Client: My target is a probable chorismate pyruvate-lyase from Cycloclasticus: MPQQVVDWLLEPNSLTVRMKNTFDEPFSVNVLGQGLAKPLLADARYLNQRPYRYALIREVQLNINNQPFVFARTTLPRKAAHHLQELTHLGDKPLGEVIFSDPRLKRVGLDLAKIGCHQLNLQTQKMLEGQPHIWARRNAYQLNKHVFLVSEFFLPALFN

The starting design is an antibody Fv: VH: QVQLVQSGAEVKKPGASVKVSCKASGYTFTDYTIEWVRQAPRQGLEWMGEIRIKLNYRRLNQKFKDRVTMTRDTSTSTVYMELSSLRSEDTAVYYCARGDRDIPIEYWGQGTLVTVSS VL: DIVMTQTPLSLSVTPGQPASISCRSSQSLLTSYGYNDLYWYLHKPGQPPQLLIYEASNRASGVPDRFSGSGSGTDFTLKISRVEAEDVGVYYCMQTYTDPDTFGGGTKVEIK

The two are predicted to dock like this:
């Protein structure tokens, strides 16, 4: 694992804050989609959720100067979405601004991987032509009784 | 076949602790939760808490949180529930059960009778 | 804590006749996604409890179709269309809408 990647993968706090502090150019969020869908099998298993059950899936690009640096997927089980309504109405607000402001937030799991680009949405996959794998982390967060996932995929631009 | 096999009956004195084991088989142990439910004589069912195996994370009924510990051993596919500072009202049959986020309590173990008497 | 109230406390049924058990919660169990966090269990003599119905109306695997669940919000019903000898036991409803998970007090079903 390259050292420059280690520093980003092991960020204990908001990636949004780290990006804003690291780069001088404007930060923005591009919402690629949000809706009920079946989560990835690996994510359903990590949440102890049956793979055929729907969850609220939110996919975004975190951009610096309109260039995607991070692809992020939030997997919010339906029971969690019901009880954590603020997370369902983010619009273009970074998730990190909402969840890291809550003192009850706990990170209850962290999984680090080099993953295939097929786990990204098609729009982001097209931007990565020729690169078969990227570094990612999968966070399990808890608020109250509800656990949800935030997966962050570190795109090549972040390391240039 | 999902199977949960619990340790045998125990007799304890007030103030002692008891540790009940629950060995899972017939499924991928880390993909599910284990819940603990007890039933005192002539009473209903009472939820004690859960452990999420993969995350190694616990969610406990506040009634028990200072006295109950739940651990797991993934190498033996076994969960342990330890209840400390036992009282006579802790006399009950203790069940482990497998669940997930969609069906939290689905397949039950055979139960373990814990008797607390002076 | 959500209080789960079951009625009746006991029920004697002639074999082959229907039975109906009521469960009322102290607050709504209906989620904004249209399902209820309500479950039914049967505790037969000498056996561990078994799941009958999940999310108010779905039969668990292996449960005969004579068992059905209905209701929404605060009022739920378990029906047995034709009671058989093996249906004897104590029936419990349970909610997992909020912590802690709580069970109803139980309904004992016996054969006349």
């Amino acid at each position: 694992m390259p050292q420059q990647v280690v520093d980003w993968l092991l960020e204990p706090n908001s990636l949004t804050v780290r990006m804003k502090n690291t780069f001088d150019e404007p930060f923005s969020v591009n919402v690629l989609g949000q809706g009920l869908a079946k989560p990835l099998l690996a994510d359903a298993r990590y949440l102890n959720q049956r793979p055929y059950r729907y969850a609220l899936i939110r996919e975004v690009q975190l951009n610096i100067n309109n260039q995607p640096f991070v692809f992020a997927r939030t997997t919010l089980p339906r029971k969690a979405a019901h009880h954590l309504q603020e997370l369902t109405h983010l619009g273009d607000k970074p998730l990190g601004e909402v969840i890291f402001s809550d003192p009850r937030l706990k990170r209850v799991g962290l999984d680090l991987a080099k993953i295939g680009c097929h786990q990204l949405n098609l729009q982001t996959q097209k931007m990565l032509e020729g690169q078969p794998h990227i570094w990612a982390r999968r966070n399990a967060y808890q608020l109250n009784k509800h656990v949800f996932l935030v997966s962050e995929f570190f795109l090549p631009a972040l390391f240039n | 076949q999902v199977q949960l096999v619990q340790s045998g009956a125990e007799v304890k004195k007030p103030g002692a602790s008891v540790k009940v084991s629950c060995k899972a088989s017939g499924y991928t142990f880390t993909d599910y939760t284990i819940e603990w439910v007890r039933q005192a004589p002539r009473q209903g069912l009472e939820w004690m808490g859960e452990i999420r195996i993969k995350l190694n994370y616990r969610r406990l009924n506040q009634k028990f949180k200072d006295r109950v510990t739940m651990t797991r051993d993934t190498s033996t596919s076994t969960v342990y529930m330890e209840l400390s500072s036992l009282r006579s009202e802790d006399t009950a049959v203790y069940y482990c059960a497998r669940g997930d986020r969609d069906i939290p309590i689905e397949y039950w173990g055979q139960g373990t009778l814990v008797t607390v008497s002076s | 804590d959500i209080v789960m109230t079951q009625t009746p406390l006991s029920l004697s049924v002639t074999p082959g006749q229907p039975a109906s058990i009521s469960c009322r919660s102290s607050q709504s169990l209906l989620t904004s996604y249209g399902y209820n966090d309500l479950y039914w269990y049967l505790h037969k003599p000498g056996q561990p409890p078994q799941l009958l119905i999940y999310e108010a109306s779905n039969r668990a695997s292996g449960v005969p179709d004579r068992f059905s669940g209905s209701g929404s919000g605060t009022d739920f019903t378990l029906k047995i269309s034709r009671v058989e000898a093996e249906d004897v036991g104590v029936y419990y409803c349970m909610q997992t809408y909020t912590d802690p998970d709580t069970f109803g007090g139980g309904t004992k079903v016996e054969i006349k």

How does it sit on the target?

Consultant: Every structure and binding outcome here comes from computation rather than experiment. Numbering is sequential along each chain; antibody residues are marked heavy or light, and the rest are the target's.

The site is rich in positive charge. Heavy D31 forms a salt bridge with R45, heavy D100 and heavy E106 with R50, and heavy D102 and light E55 with R53. Light D37 pairs with K79, while light D99 and light D101 share K145. Heavy CDR2 rests against Y46, V108 and Q142, and light CDR1 covers the helical stretch from R78 to H82. Each mutant is built on and compared with the template, meaning the best design so far.

Client: Is the mutant with heavy D100→S and light D37→F likely to gain or lose affinity?

Consultant: Likely to lose a great deal. The original aspartates pair with R50 and K79, and neither replacement is charged. The mutant has no reliable modelled pose, so blaming those salt bridges is an inference.

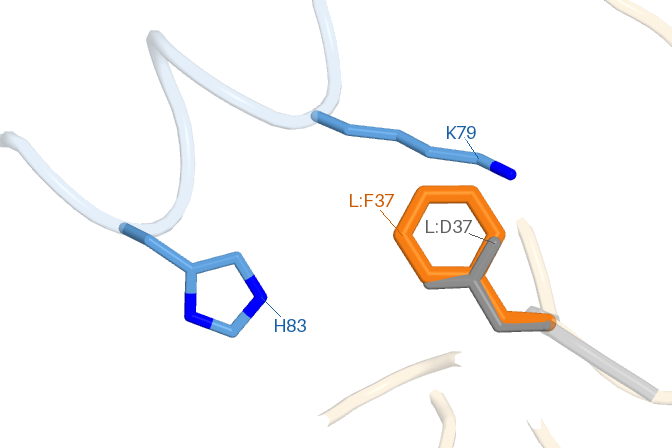
Light D37→F overlaid on the template's pose near K79 and H83, with the old side chain gray, the new one orange and target residues blue. These views use one predicted model apiece and draw its polar contacts as dashes; the text follows the consensus of the predictions, so the two can differ.

Client: Does light T98→G improve binding, or is it a liability?

Consultant: It greatly improves predicted binding, and this mutant becomes the template. Threonine only grazes K145, whereas glycine hydrogen-bonds to it through the backbone, although light D99 loses its salt bridge there. Removing the branched side chain may let the loop settle better around the lysine.

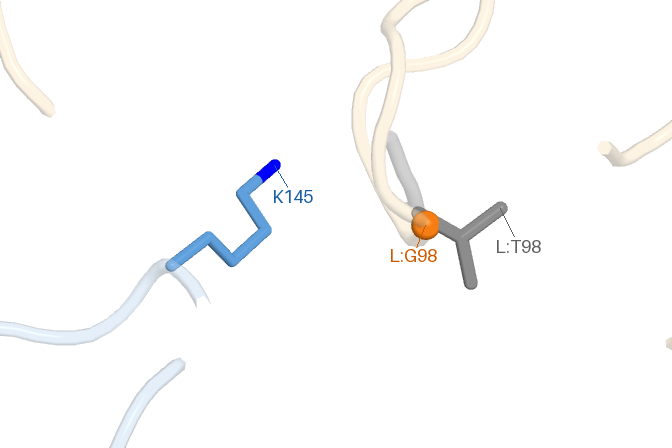
Light T98→G beside target K145.

Client: If heavy Y32→T is introduced, what happens to binding?

Consultant: Predicted binding decreases sharply. The tyrosine makes only marginal contact with N48, and the mutant cannot be placed with confidence, so the contacts don't explain it. The ring may support the neighbouring binding loops.

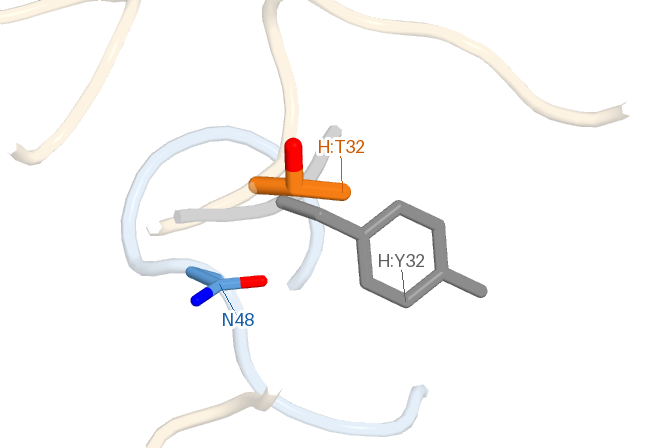
Heavy Y32→T beside target N48.

Client: Predict the effect of light T96→R on complex formation.

Consultant: Complex formation is predicted to be disfavoured. The backbone hydrogen bond to K145 survives, but threonine's side-chain bond goes. Light Y97 gains a backbone bond to K145, while the salt bridges from light D101 to K145 and light E55 to R78 disappear. Another positive charge probably sits poorly among the target's lysines.

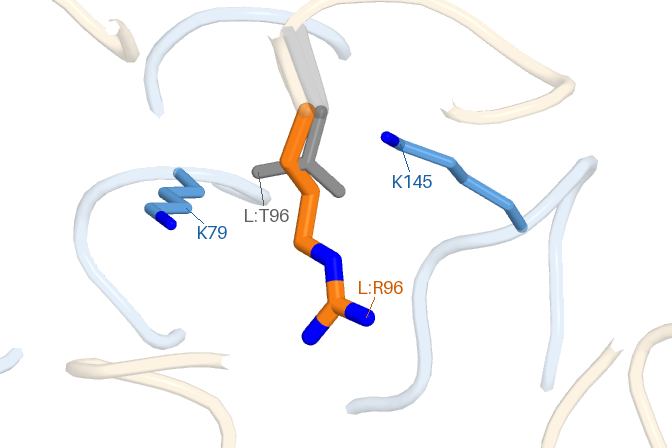
Light T96→R near target K79 and K145.

Client: Is binding lower or higher after heavy R52→Y with heavy R59→G?

Consultant: Much lower, by prediction, with no dependable pose. In the template, heavy R52 hydrogen-bonds to the L47 backbone and lies against V147, while heavy R59 touches K145 despite their like charges. Any relief of that repulsion apparently fails to cover the cost, though neither substitution can be blamed alone.

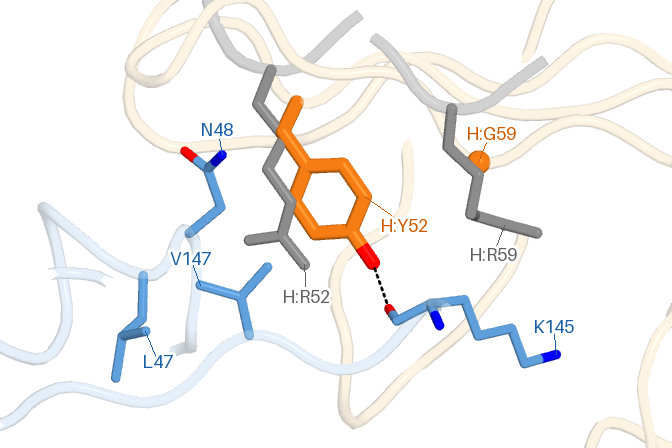
Heavy R52→Y and heavy R59→G with target L47, N48, K145 and V147.

Client: Explain briefly how heavy D102→V with light D37→N changes binding.

Consultant: The pair severely erodes modelled binding. Heavy D102 normally bonds to the R50 backbone and pairs with R53, and light D37 pairs with K79. No trustworthy pose emerges, but lost charge is a plausible cause: valine is nonpolar, and asparagine keeps aspartate's shape while being neutral.

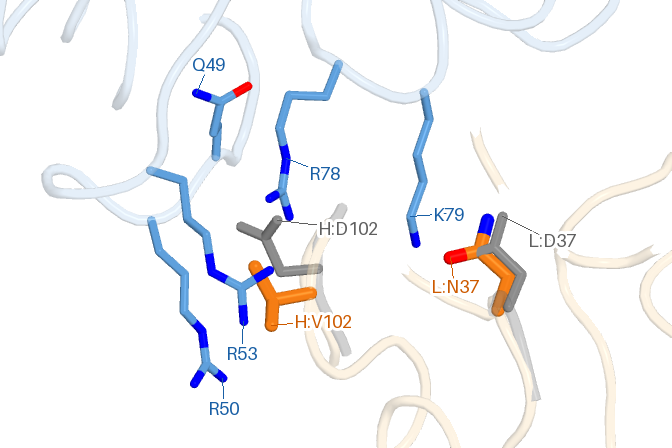
Heavy D102→V and light D37→N overlaid on the template's pose near target R50, R53 and K79.

Client: Assess whether heavy L55→F with heavy D100→S is likely to gain or lose affinity.

Consultant: Likely to lose heavily. The leucine rests on Y46 and the aspartate pairs with R50; where their replacements sit is uncertain. Heavy D100→S now appears in two poor mutants, which casts suspicion on it, although the bulkier phenylalanine could also contribute.

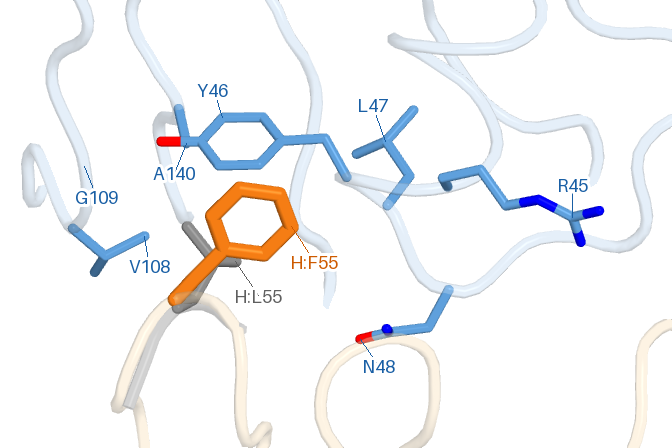
Heavy L55→F overlaid on the template's pose near target Y46, V108 and A140.

Client: Does light T31→S with light D99→Y improve binding, or is it a liability?

Consultant: It's predicted to be a serious liability. In the template, light T31 touches H82 and light D99 lies against K145. The mutant drops a methyl group and swaps a small acid for a large ring. Either might disturb the fit, but there is no credible pose to show how.

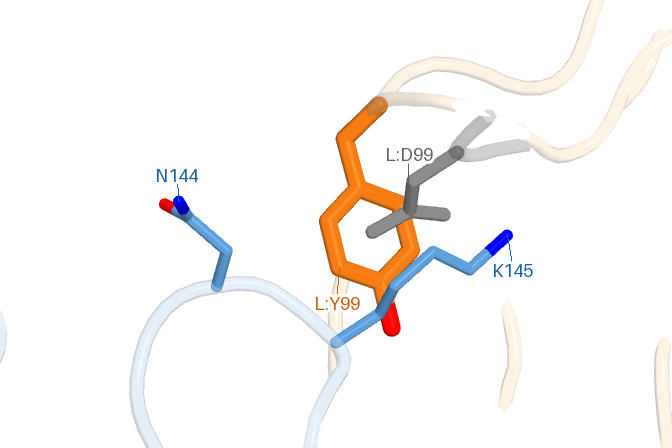
Light D99→Y beside target N144 and K145.

Client: What happens to binding with light Y35→I?

Consultant: Predicted binding stays put, so the template is unchanged. Isoleucine keeps the contact with R78 but gives up tyrosine's packing against K79 and its hydrogen bond to that backbone. Heavy L55 meanwhile picks up A140. The lost contacts seem dispensable or compensated.

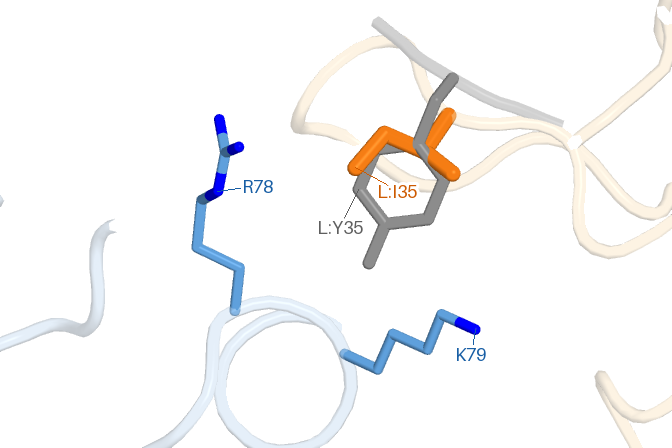
Light Y35→I beside target R78 and K79.

Client: How should light E55→D with light D101→E affect complex formation?

Consultant: It is predicted to be disfavoured. Light E55 bridges to R53 and R78, whereas the shorter aspartate hardly reaches R53. Light E101 still pairs with K145, but hydrogen bonds from light T96 to K145 and light Y97 to H83 are lost, even as light S32 packs against H82. Both substitutions preserve charge, suggesting that reach matters too.

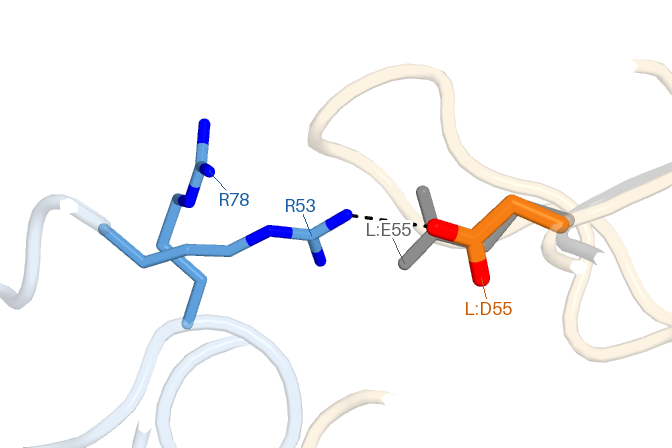
Light E55→D near target R53 and R78.

Client: Is binding lower or higher after light Y33→F?

Consultant: Neither; it is computed to be essentially the same, and the template keeps tyrosine. Both rings lie against L36, R78, A81 and H82, so the hydroxyl appears to add little.

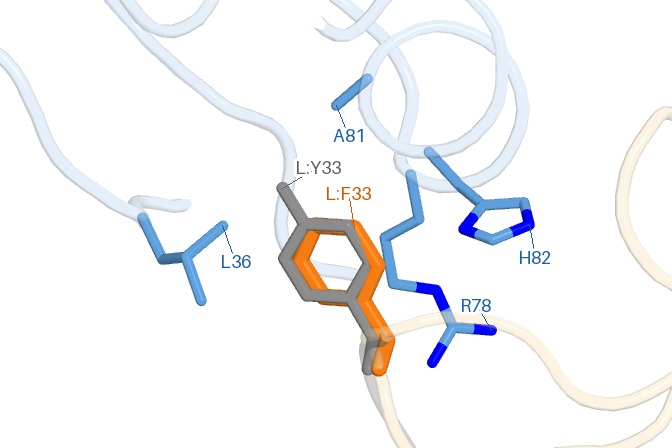
Light Y33→F among target L36, R78, A81 and H82.

Client: How does heavy Y57→F with light Y33→L change binding?

Consultant: It erodes predicted binding. Heavy F57 keeps V108 and Q142 and adds V147, but cannot make tyrosine's hydrogen bond to Q142. Light L33 retains only R78, losing L36, A81 and H82. Since phenylalanine is tolerated there, that patch may need a broad ring, though the missing hydrogen bond could matter as well.

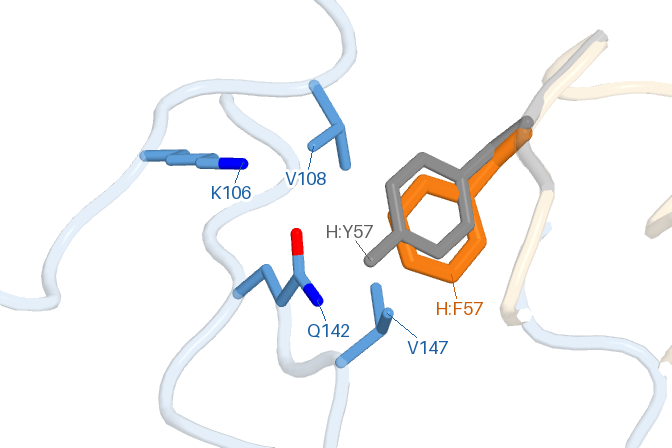
Heavy Y57→F near target V108, Q142 and V147.

Client: Would heavy D102→S with light L30→F gain or lose affinity?

Consultant: It is likely to lose a lot. Serine still touches R53, but the salt bridge and the contacts with R50 vanish. Heavy R101 also loses its packing on N48 and its bond to K79, despite new contacts from heavy T30 to N48 and heavy L55 to A140. Light residue 30 only brushes H82 either way, making the lost aspartate the likelier cause.

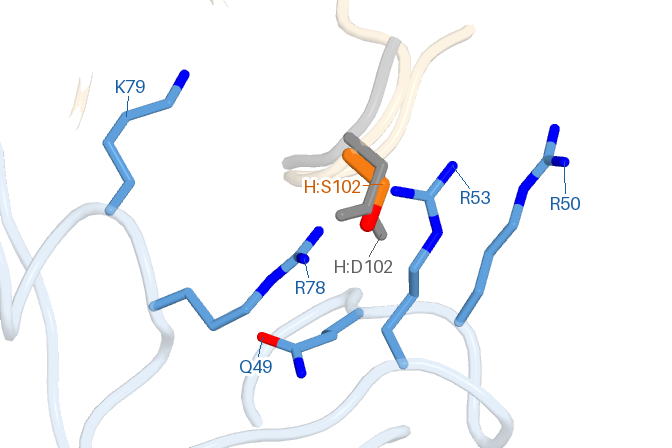
Heavy D102→S near target R50, R53 and K79.

Client: Is heavy D100→S with heavy D102→V an improvement or a liability?

Consultant: A major liability for predicted binding, leaving no convincing pose. These aspartates pair with R50 and R53, so removing both probably strips heavy CDR3 of much of its attraction to the arginines.

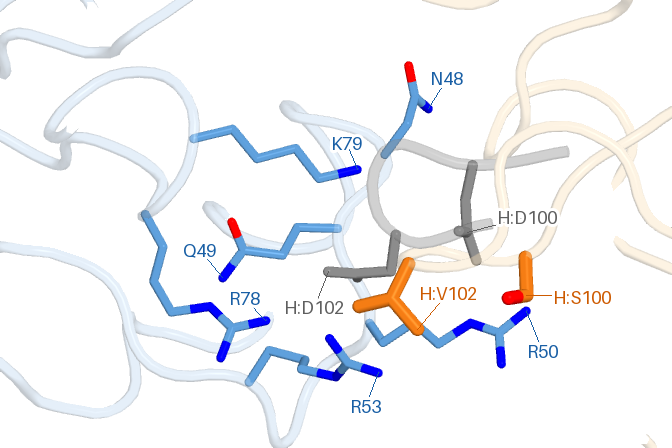
Heavy D100→S and heavy D102→V overlaid on the template's pose near target N48, R50 and R53.

Client: Suppose heavy R101→Y and light G98→D go in together. What happens to binding?

Consultant: Predicted binding increases, and both enter the template. Tyrosine keeps arginine's backbone bonds to N48 and K79, trades packing on N48 for Q49, P77, K79 and V147, and hydrogen-bonds to the V147 backbone. Light D98 loses glycine's bond and only skims K145. Elsewhere, heavy L55 gains A140 and light E55 loses its bridge to R78. The added packing and more negative overall charge may both help, but the credit cannot be divided.

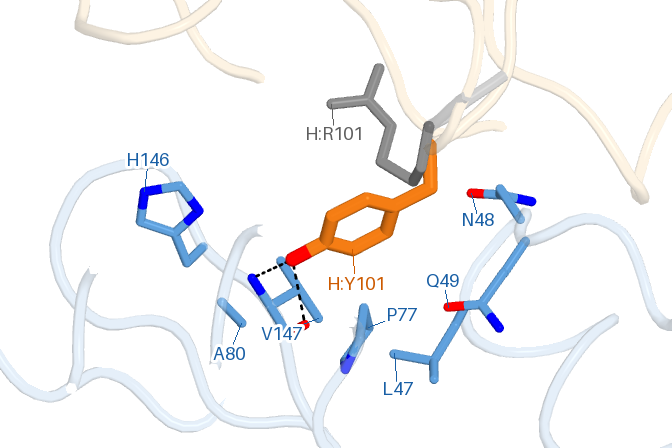
Heavy R101→Y among target N48, Q49, P77 and V147.

Client: Predict the outcome of heavy Y101→N with light T96→D for complex formation.

Consultant: Complex formation is predicted to be favoured, making this the template. Asparagine keeps the backbone bonds to N48 and K79 and the contact with Q49, but gives up the tyrosine's other contacts; heavy D100 gains packing on N48. Light D96 keeps its backbone bond to K145 and replaces threonine's side-chain hydrogen bond with salt bridges to both K79 and K145. Those bridges plausibly outweigh the lost packing, which fits arginine's poor showing at light 96, though neither substitution appears alone.

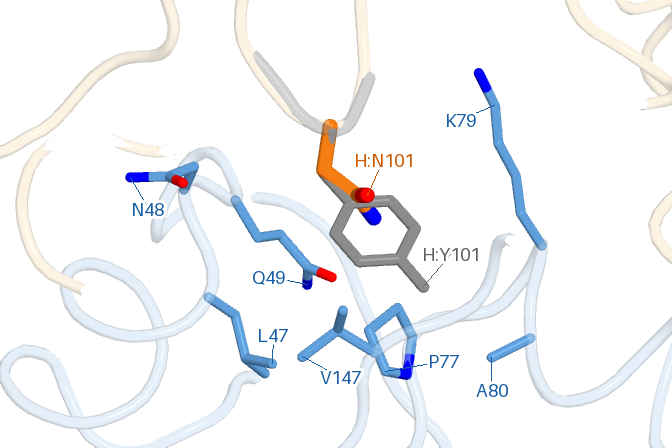
Heavy Y101→N among target N48, Q49, P77, K79 and V147.

Client: Is binding lower or higher after heavy N101→S with light Y39→N?

Consultant: Far lower, as modelled. Serine keeps the backbone bond to N48 and adds a side-chain bond there, but loses Q49 and K79. Light N39 makes no stable contact, whereas tyrosine hydrogen-bonds to K79. Heavy D100 also loses its packing on N48, and heavy D102 its bridge to R53. Releasing K79 from both chains may loosen the surrounding interface.

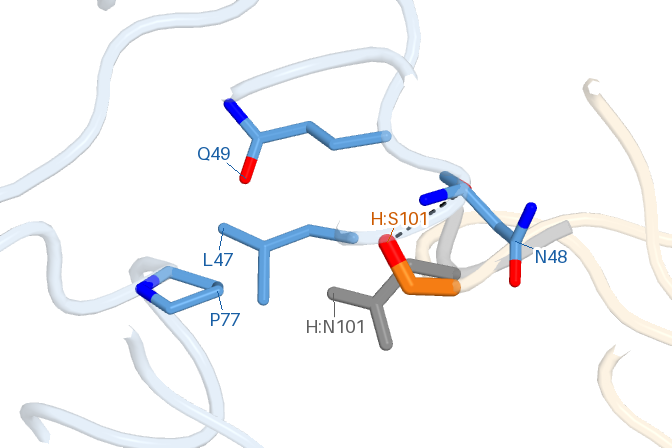
Heavy N101→S near target L47, N48, Q49 and P77.

Client: Which design is best overall?

Consultant: The one carrying heavy R101→N, light T96→D and light T98→D relative to the start. It is predicted to bind far better than the starting design, with a confidently modelled interface: VH: QVQLVQSGAEVKKPGASVKVSCKASGYTFTDYTIEWVRQAPRQGLEWMGEIRIKLNYRRLNQKFKDRVTMTRDTSTSTVYMELSSLRSEDTAVYYCARGDNDIPIEYWGQGTLVTVSS VL: DIVMTQTPLSLSVTPGQPASISCRSSQSLLTSYGYNDLYWYLHKPGQPPQLLIYEASNRASGVPDRFSGSGSGTDFTLKISRVEAEDVGVYYCMQDYDDPDTFGGGTKVEIK

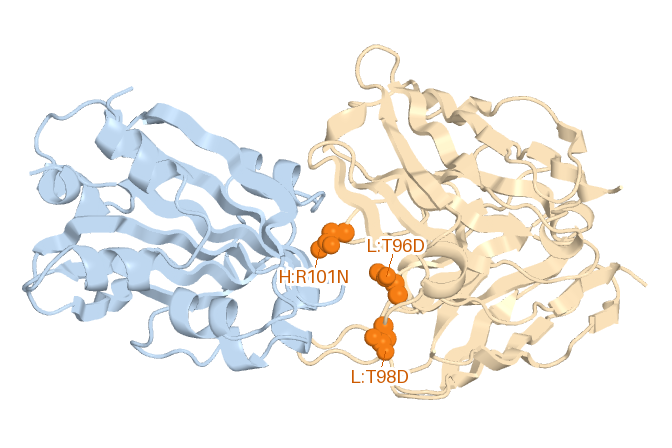
The whole final complex, with the target pale blue, the binder pale orange and side chains that differ from the start as orange spheres.

Client: What does this target want from a binder?

Consultant: The predictions favour acids that reach its basic residues: aspartates at heavy 100 and 102 for R50 and R53, glutamate at light 55 for R53, and aspartates at light 37, 96 and 101 around K79 and K145. They also favour an aromatic ring at light 33 against L36 and H82, and keeping the hydrogen-bonding side chains of light Y39, heavy R52 and heavy Y57. Much of this rests on paired substitutions, so individual roles are inferred.

Heavy 101 accommodates several side chains in designs that preserve its backbone bonds to N48 and K79. Light 35 tolerates isoleucine, and the better designs have glycine or aspartate at light 98. The predictions argue against adding positive charge beside K145, neutralising the salt-bridging acids, treating aspartate and glutamate as interchangeable, or assuming that a residue with little target contact, such as heavy Y32, is free to change.